Engineer: The target is a DUF5615 domain-containing protein from the Bacteroidota/Chlorobiota group. Its site is a helix and the neighbouring loops, and the binder is a nanobody.

Target sequence: MKILLDENLPKKLKADFGTEHEVKTVRDMGWLGKKNGEILGLIVFNGFDYFVTIDKNLRFQQNLDRIELKIFLLLAKNNRRETLQVLVEKIKERIQEGNLQKLNEIS

Starting nanobody: QVQLVESGGGLVQAGGSLRLSCAASGYTFSIEGLGWYRQAPGKERELVAGINIVRGRIYYADSVKGRFTISRDNAKNTVYLQMNSLKPEDTAVYYCAAVLRGDPDKTYWGQGTQVTVSS

Analyst: All structures and binding outcomes here are computed predictions, not measurements. Numbering is sequential, without an antibody scheme. Initially, binder Tyr37, Leu47, Ala97 and Val99 surround target Phe45. The binder's CDR2 loop pairs Arg55 and Arg57 with target Asp49, while CDR3 lies by target Met29.

Engineer: Could G33L + L34F + P104K weaken the interaction?

Analyst: Yes, it likely weakens it greatly. Binder Gly33 and Leu34, in CDR1, originally graze target Phe45, and Pro104 rests on target Met29. The variant has no reliable placement. Crowding is plausible, but no single swap can be blamed.

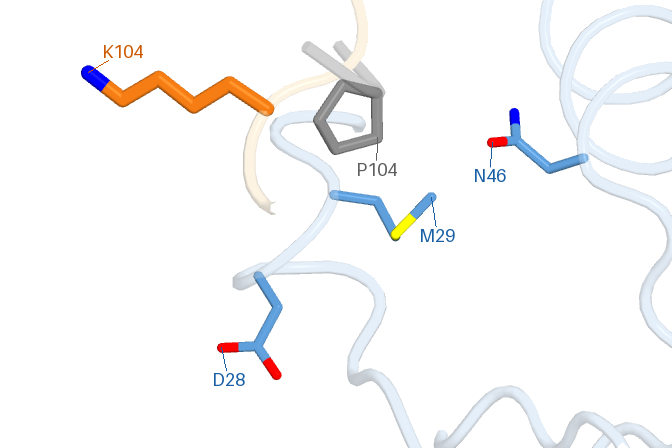
P104K overlaid on the earlier pose, with the old side chain gray, the new one orange, and target Asp28, Met29 and Asn46 blue. Throughout, dashed lines are the polar contacts of just the one model drawn; the description keeps to bonds found in a majority of the models.

Engineer: What is your best estimate for G33Q + A97M?

Analyst: Weaker binding, by this estimate. Both swaps enlarge small residues beside target Phe45, perhaps taking space its ring needs, though the new arrangement is uncertain.

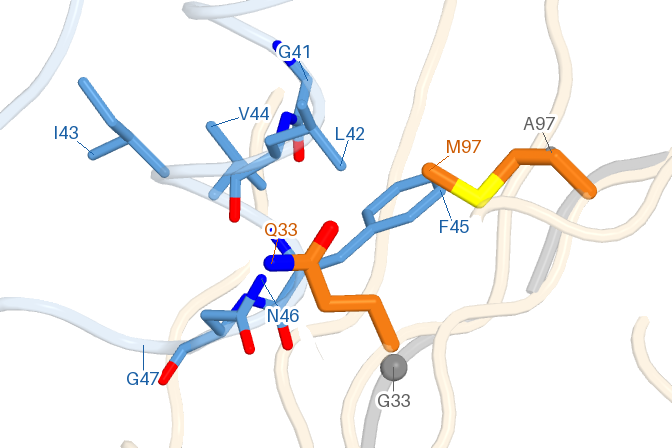
G33Q + A97M overlaid on the earlier pose, near target Val44, Phe45 and Asn46.

Engineer: Y59A would impair recognition. True?

Analyst: Not true; predicted recognition stays about steady. Binder Tyr59, in CDR2, touches target Val44 and Ile67 and hydrogen-bonds to Arg66. Alanine keeps only the Val44 contact, so the ring seems dispensable. The start remains the best design so far.

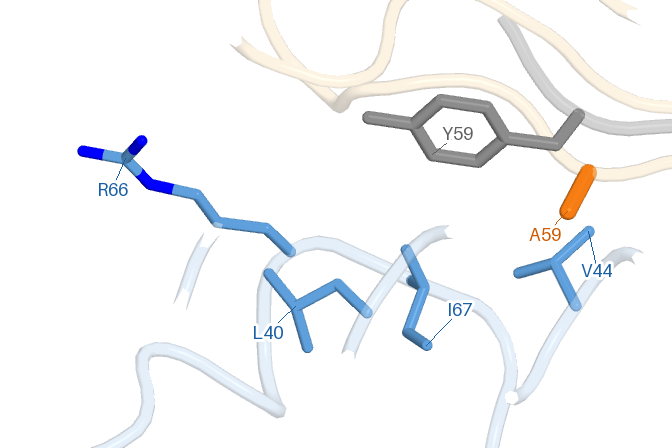
Y59A beside target Val44, Arg66 and Ile67.

Engineer: Does binding survive G33A + L34I + N52R intact?

Analyst: No, it is predicted to weaken sharply, with no dependable pose. Binder Asn52 normally hydrogen-bonds to target Phe45's backbone. Arginine may be too long for that, although either CDR1 swap could also matter.

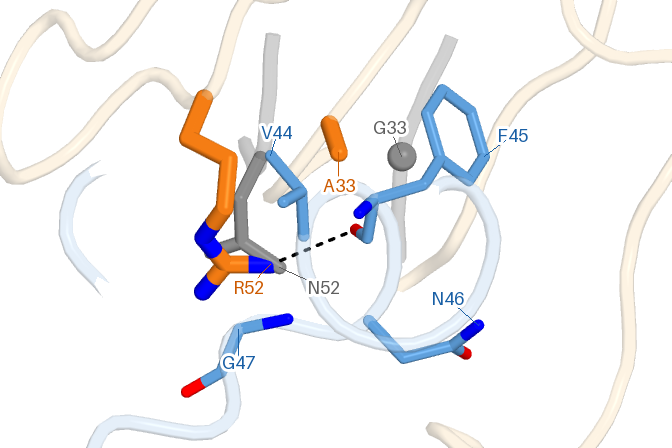
N52R and G33A near target Phe45 and Gly47.

Engineer: Could Y59S + P104D weaken the interaction?

Analyst: Unlikely; it should strengthen it. Binder Ser59 still touches target Val44 and Ile67. Binder Asp104 keeps the target Met29 contact and trades a backbone hydrogen bond to Trp31 for a salt bridge with Lys24. That charge pairing may help, as may binder Tyr37's new contacts with target Glu38 and Gly41. Both swaps carry forward.

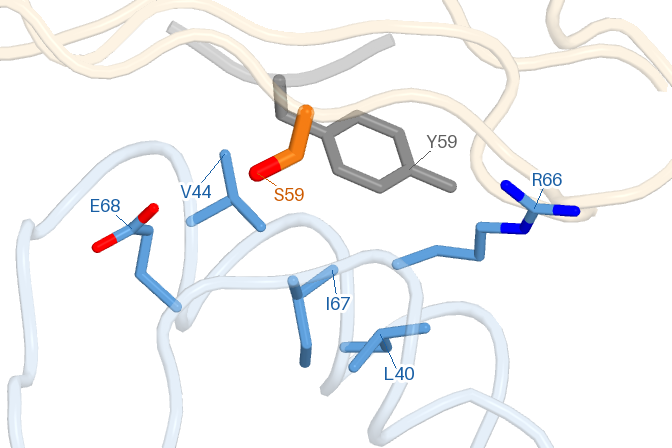
Y59S beside target Val44, Arg66 and Ile67.

Engineer: Would you estimate that G50N + I51V strengthens, weakens or preserves binding?

Analyst: Weakens it greatly, by this estimate. These CDR2 positions only brush target Val44 and Phase45 beforehand, and the variant cannot be placed reliably. Asparagine may not fit where glycine does.

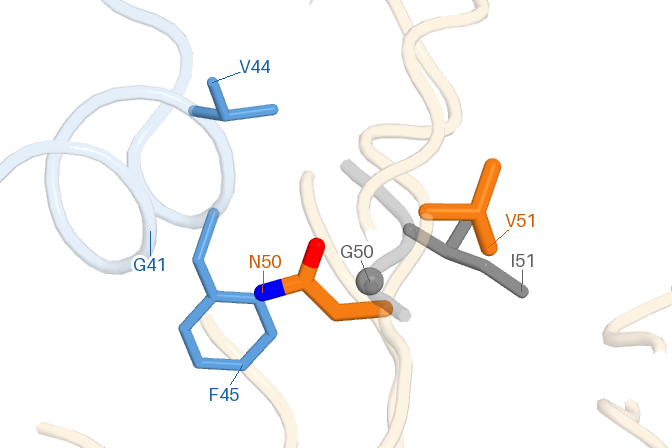
G50N + I51V near target Gly41, Val44 and Phe45.

Engineer: S59L + A97L + D105L would impair recognition. True?

Analyst: True, as modelled. Binder Leu59 adds contacts with target Leu40 and Arg66, Leu97 stays on target Phe45, and Leu105 settles against target Met29. However, binder Tyr37 loses its contact with target Gly41 and a hydrogen bond to Leu42's backbone. The added bulk may unsettle neighbouring contacts.

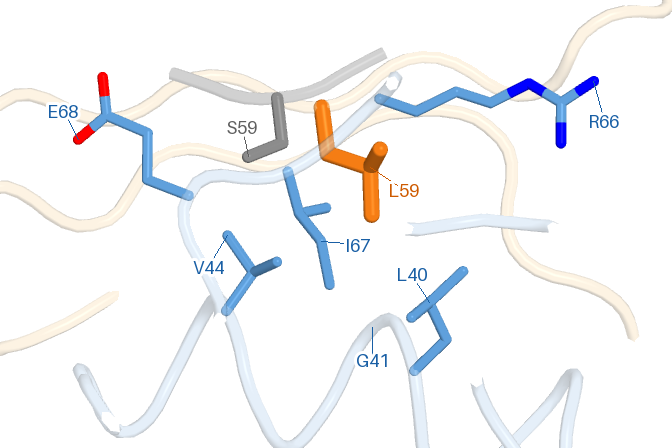
S59L among target Leu40, Val44, Arg66 and Ile67.

Engineer: Does binding survive E32Y + L34F + A97G intact?

Analyst: No, predicted binding falls steeply, leaving no trustworthy pose. Binder Glu32 previously touches target Asn46, and Ala97 touches target Phe45. Enlarging CDR1 residues while removing alanine's methyl group could spoil that fit.

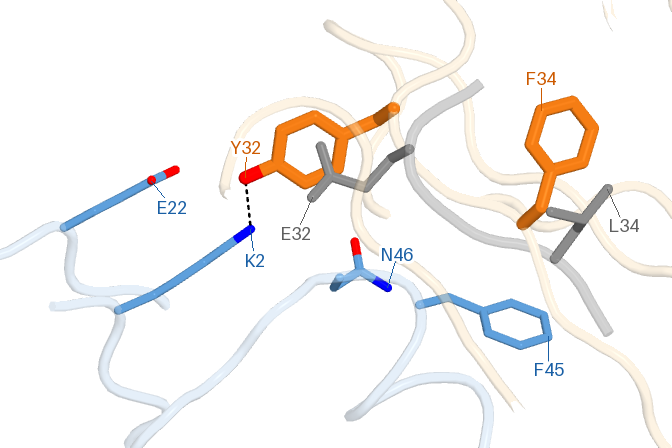
E32Y and L34F near target Lys2, Phe45 and Asn46.

Engineer: Could D105F alone weaken the interaction?

Analyst: Yes, it likely weakens it greatly. Binder Asp105, in CDR3, only skims target Asp28, Met29 and Gly30, and the variant has no convincing placement. Those faint contacts don't explain the loss.

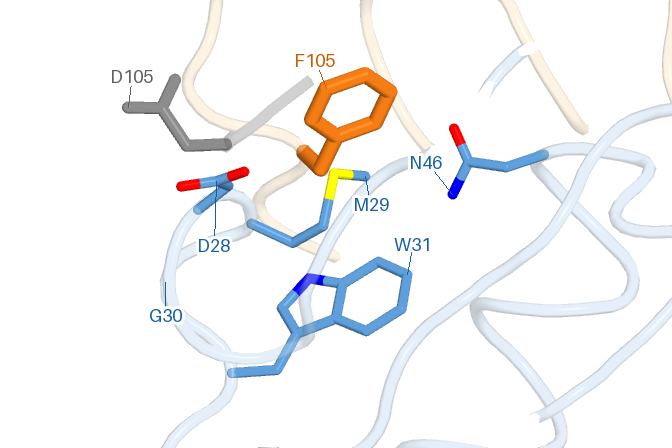
D105F near target Asp28, Met29 and Gly30.

Engineer: Your best estimate for G33P + R55A?

Analyst: Much weaker binding is expected, with the pose unresolved. Alanine cannot reproduce binder Arg55's salt bridge with target Asp49 or its hydrogen bond to Gly47's backbone. Proline may also distort CDR1.

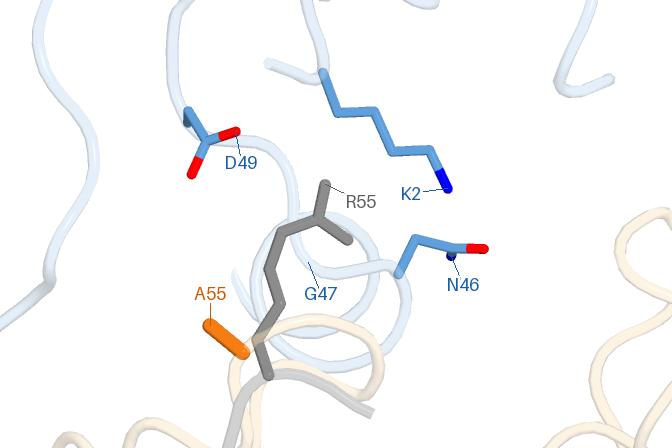
R55A overlaid on the earlier pose, near target Gly47 and Asp49.

Engineer: L34I + G35S + S59R would impair recognition. True?

Analyst: True, and severely, in the prediction. Binder Leu34 and Gly35 border target Phe45, while the arginine brings charge to a position facing hydrophobic target Val44 and Ile67. Either region could suffer, but no reliable pose shows which.

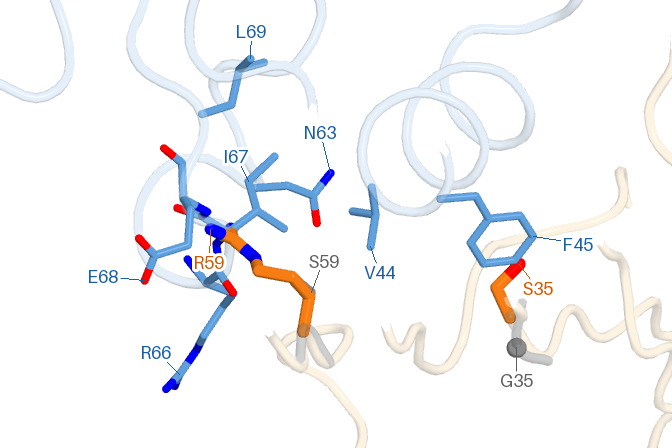
S59R and G35S overlaid on the earlier pose, near target Val44, Phe45 and Ile67.

Engineer: Does binding survive R55K + V99K intact?

Analyst: Yes, it is predicted to stay about the same. Binder Lys55 keeps the salt bridge with target Asp49 without the hydrogen bond to Gly47, suggesting that charge matters more. Binder Lys99 touches target Phe45 as valine does, presumably through its hydrocarbon stem. Neither swap is kept.

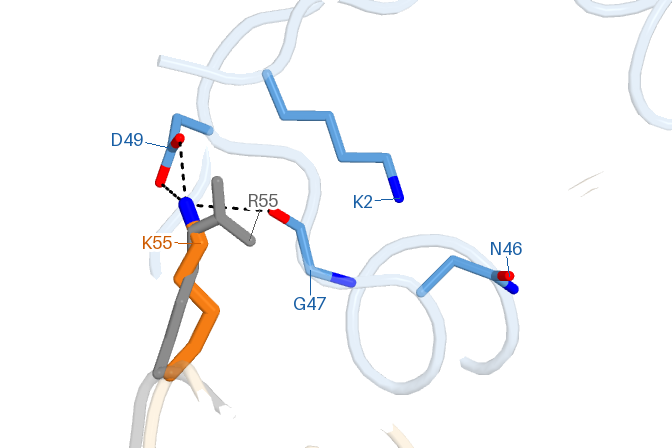
R55K beside target Gly47 and Asp49.

Engineer: Could G33Y + A97Y weaken the interaction?

Analyst: Yes, likely by a lot. Large rings replace small residues flanking target Phe45 and may crowd it out; no dependable arrangement emerges.

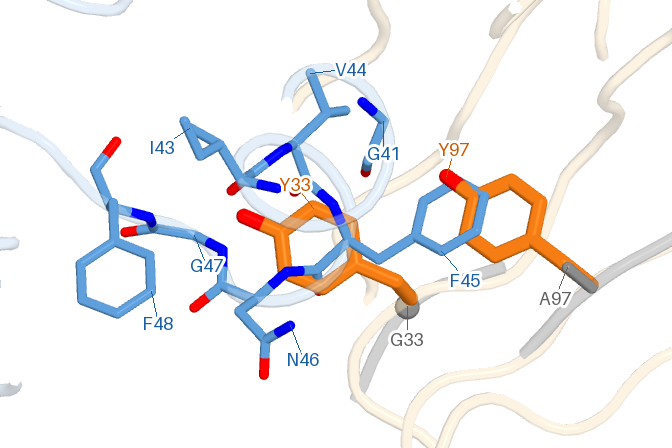
G33Y + A97Y overlaid on the earlier pose, around target Val44, Phe45 and Asn46.

Engineer: Does G33S + S59V + D105F strengthen, weaken or preserve binding?

Analyst: Strengthens, by this estimate, and the pose shifts. Binder Ser33 touches target Phe45 and hydrogen-bonds to its backbone, while Val59 meets target Gly41 and Val44. Binder Phe105 lies against target Lys2, Glu22, Lys24, Met29 and Phe48, where hydrophobic groups and the stems of charged side chains can accommodate a ring. Binder Glu44 also gains a salt bridge with target Lys34. Since D105F alone fares badly, its fit apparently depends on the accompanying swaps. All three carry forward.

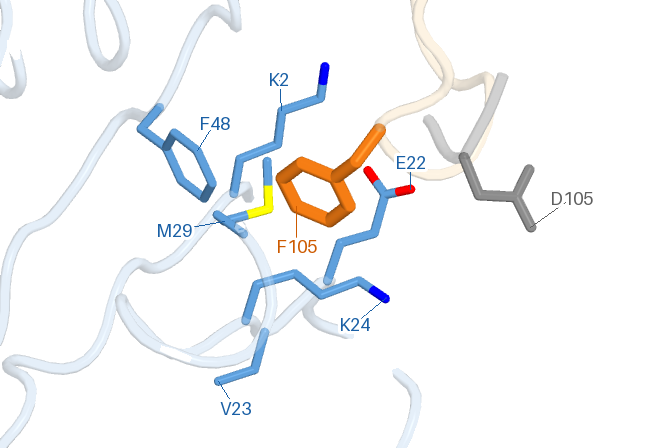
D105F with the old binder overlaid on the new pose, among target Lys2, Glu22, Lys24, Met29 and Phe48.

Engineer: S33N + R57G + L100Y would impair recognition. True?

Analyst: True, predicted recognition drops sharply. Binder Asn33 keeps serine's contacts, and Tyr100, like leucine, hardly reaches target Lys2. Removing binder Arg57 costs its contact with target Val44, hydrogen bond to Arg66's backbone and salt bridge with Glu68. That is the likeliest cause, though this step doesn't isolate it.

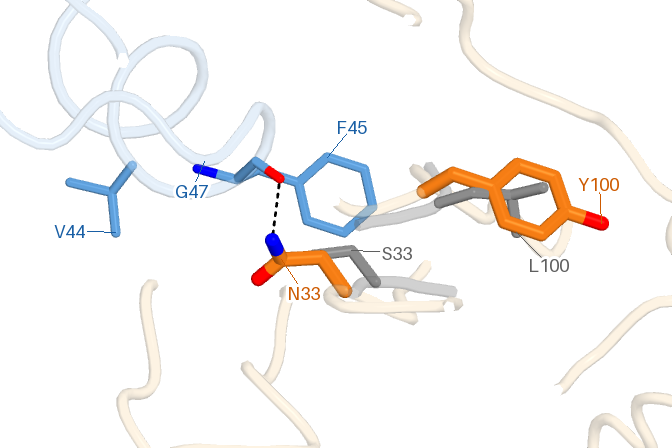
S33N and L100Y, with target Val44, Phe45 and Gly47.

Engineer: Does binding survive V99T intact?

Analyst: Yes, and it should improve. Threonine is similar in size but more polar, and touches target Phe45 and Asn46 more lightly. Binder Asn52 moves its hydrogen bond from target Val44's backbone to Phe45's, and binder Arg57 settles against target Glu68. The benefit may be indirect, as the local contacts don't explain it. This swap is kept.

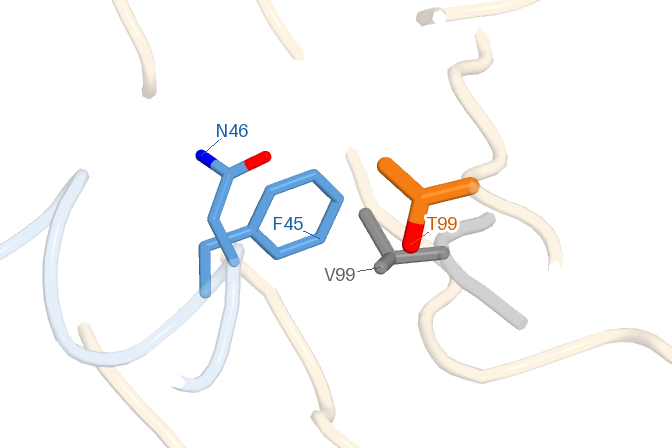
V99T beside target Phe45 and Asn46.

Engineer: Could G35N + T99K weaken the interaction?

Analyst: Yes, it likely weakens it severely, leaving the pose uncertain. Both positions border target Phe45. Binder Lys99 is tolerated in an earlier step, which points toward Asn35, although the surrounding sequence differs.

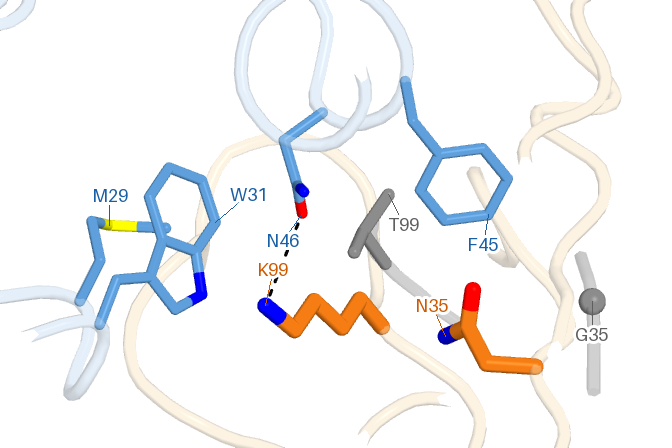
G35N + T99K near target Met29, Phe45 and Asn46.

Engineer: What is your estimate for T99V + D104P + F105D?

Analyst: Predicted binding weakens with these starting residues restored. Binder Val99 presses on target Phe45 again, and Pro104 touches target Lys2 and Glu22. Binder Asp105 takes over the salt bridge with target Lys24 but sits near negatively charged Glu22. That repulsion and the missing ring may both hurt.

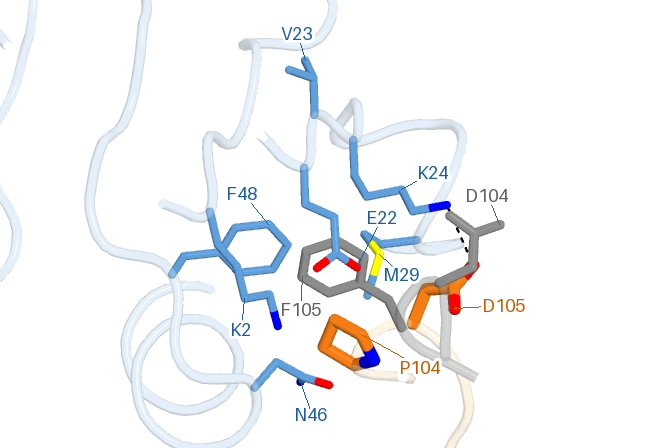
F105D and D104P near target Lys2, Glu22 and Lys24.

Engineer: G102D + F105L would impair recognition. True?

Analyst: True, according to the prediction. Binder Leu105 retains target Lys2, Lys24 and Phe48 but loses Glu22 and Met29, so it may underfill the patch. Binder Gly102 grazes target Glu22, whereas aspartate makes no lasting contact and might be repelled.

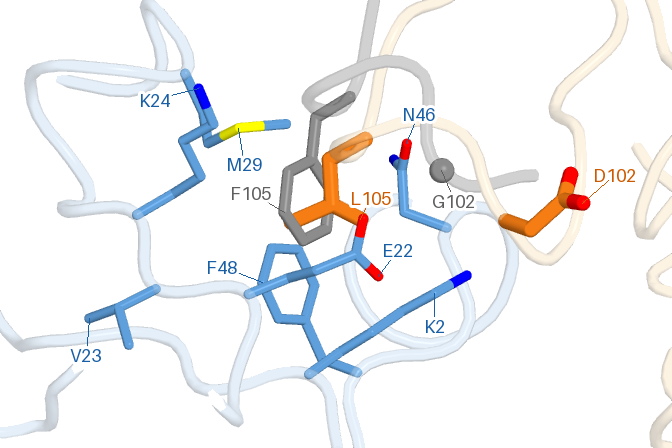
G102D + F105L near target Glu22, Lys24, Met29 and Phe48.

Engineer: Which design is best overall?

Analyst: The one carrying G33S + Y59V + V99T + P104D + D105F. It is predicted to bind far better than the start, with a confidently modelled interface.

Final nanobody: QVQLVESGGGLVQAGGSLRLSCAASGYTFSIESLGWYRQAPGKERELVAGINIVRGRIVYADSVKGRFTISRDNAKNTVYLQMNSLKPEDTAVYYCAATLRGDDFKTYWGQGTQVTVSS

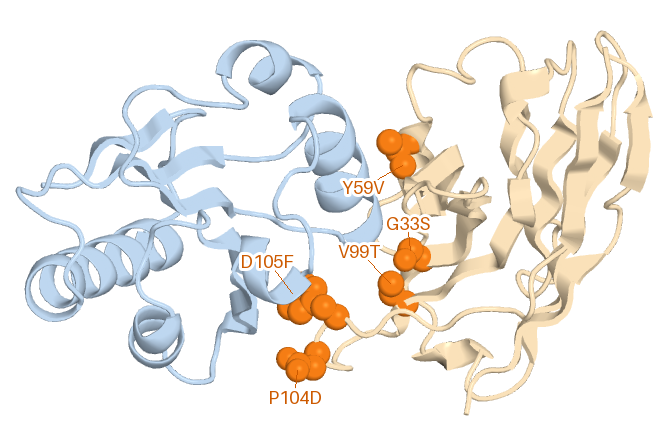
The final complex, with the target pale blue, the binder pale orange, and side chains that differ from the start as orange spheres.

Engineer: What does this target want from a binder?

Analyst: The predictions favor hydrophobic cover for target Gly41, Leu42, Val44 and Phe45, supplied by binder Tyr37, Leu47 and Val59. Compact polar residues, binder Ser33 and Asn52, hydrogen-bond to the backbone there, and threonine is preferred to valine at binder position 99.

Around that core, they favor complementary charges: binder Arg55 and Arg57 against target Asp49 and Glu68, and binder Glu32, Glu44 and Asp104 against target Lys2, Lys34 and Lys24, respectively. Binder Phe105 suits the patch by target Met29 and Phe48, but is favored here only alongside binder Ser33 and Val59.

They argue against bulk at binder positions 33 and 97, replacing its Leu34, Gly35 or Gly50, and removing CDR2's positive charges. Those warnings come from combined swaps, so each remains an inference.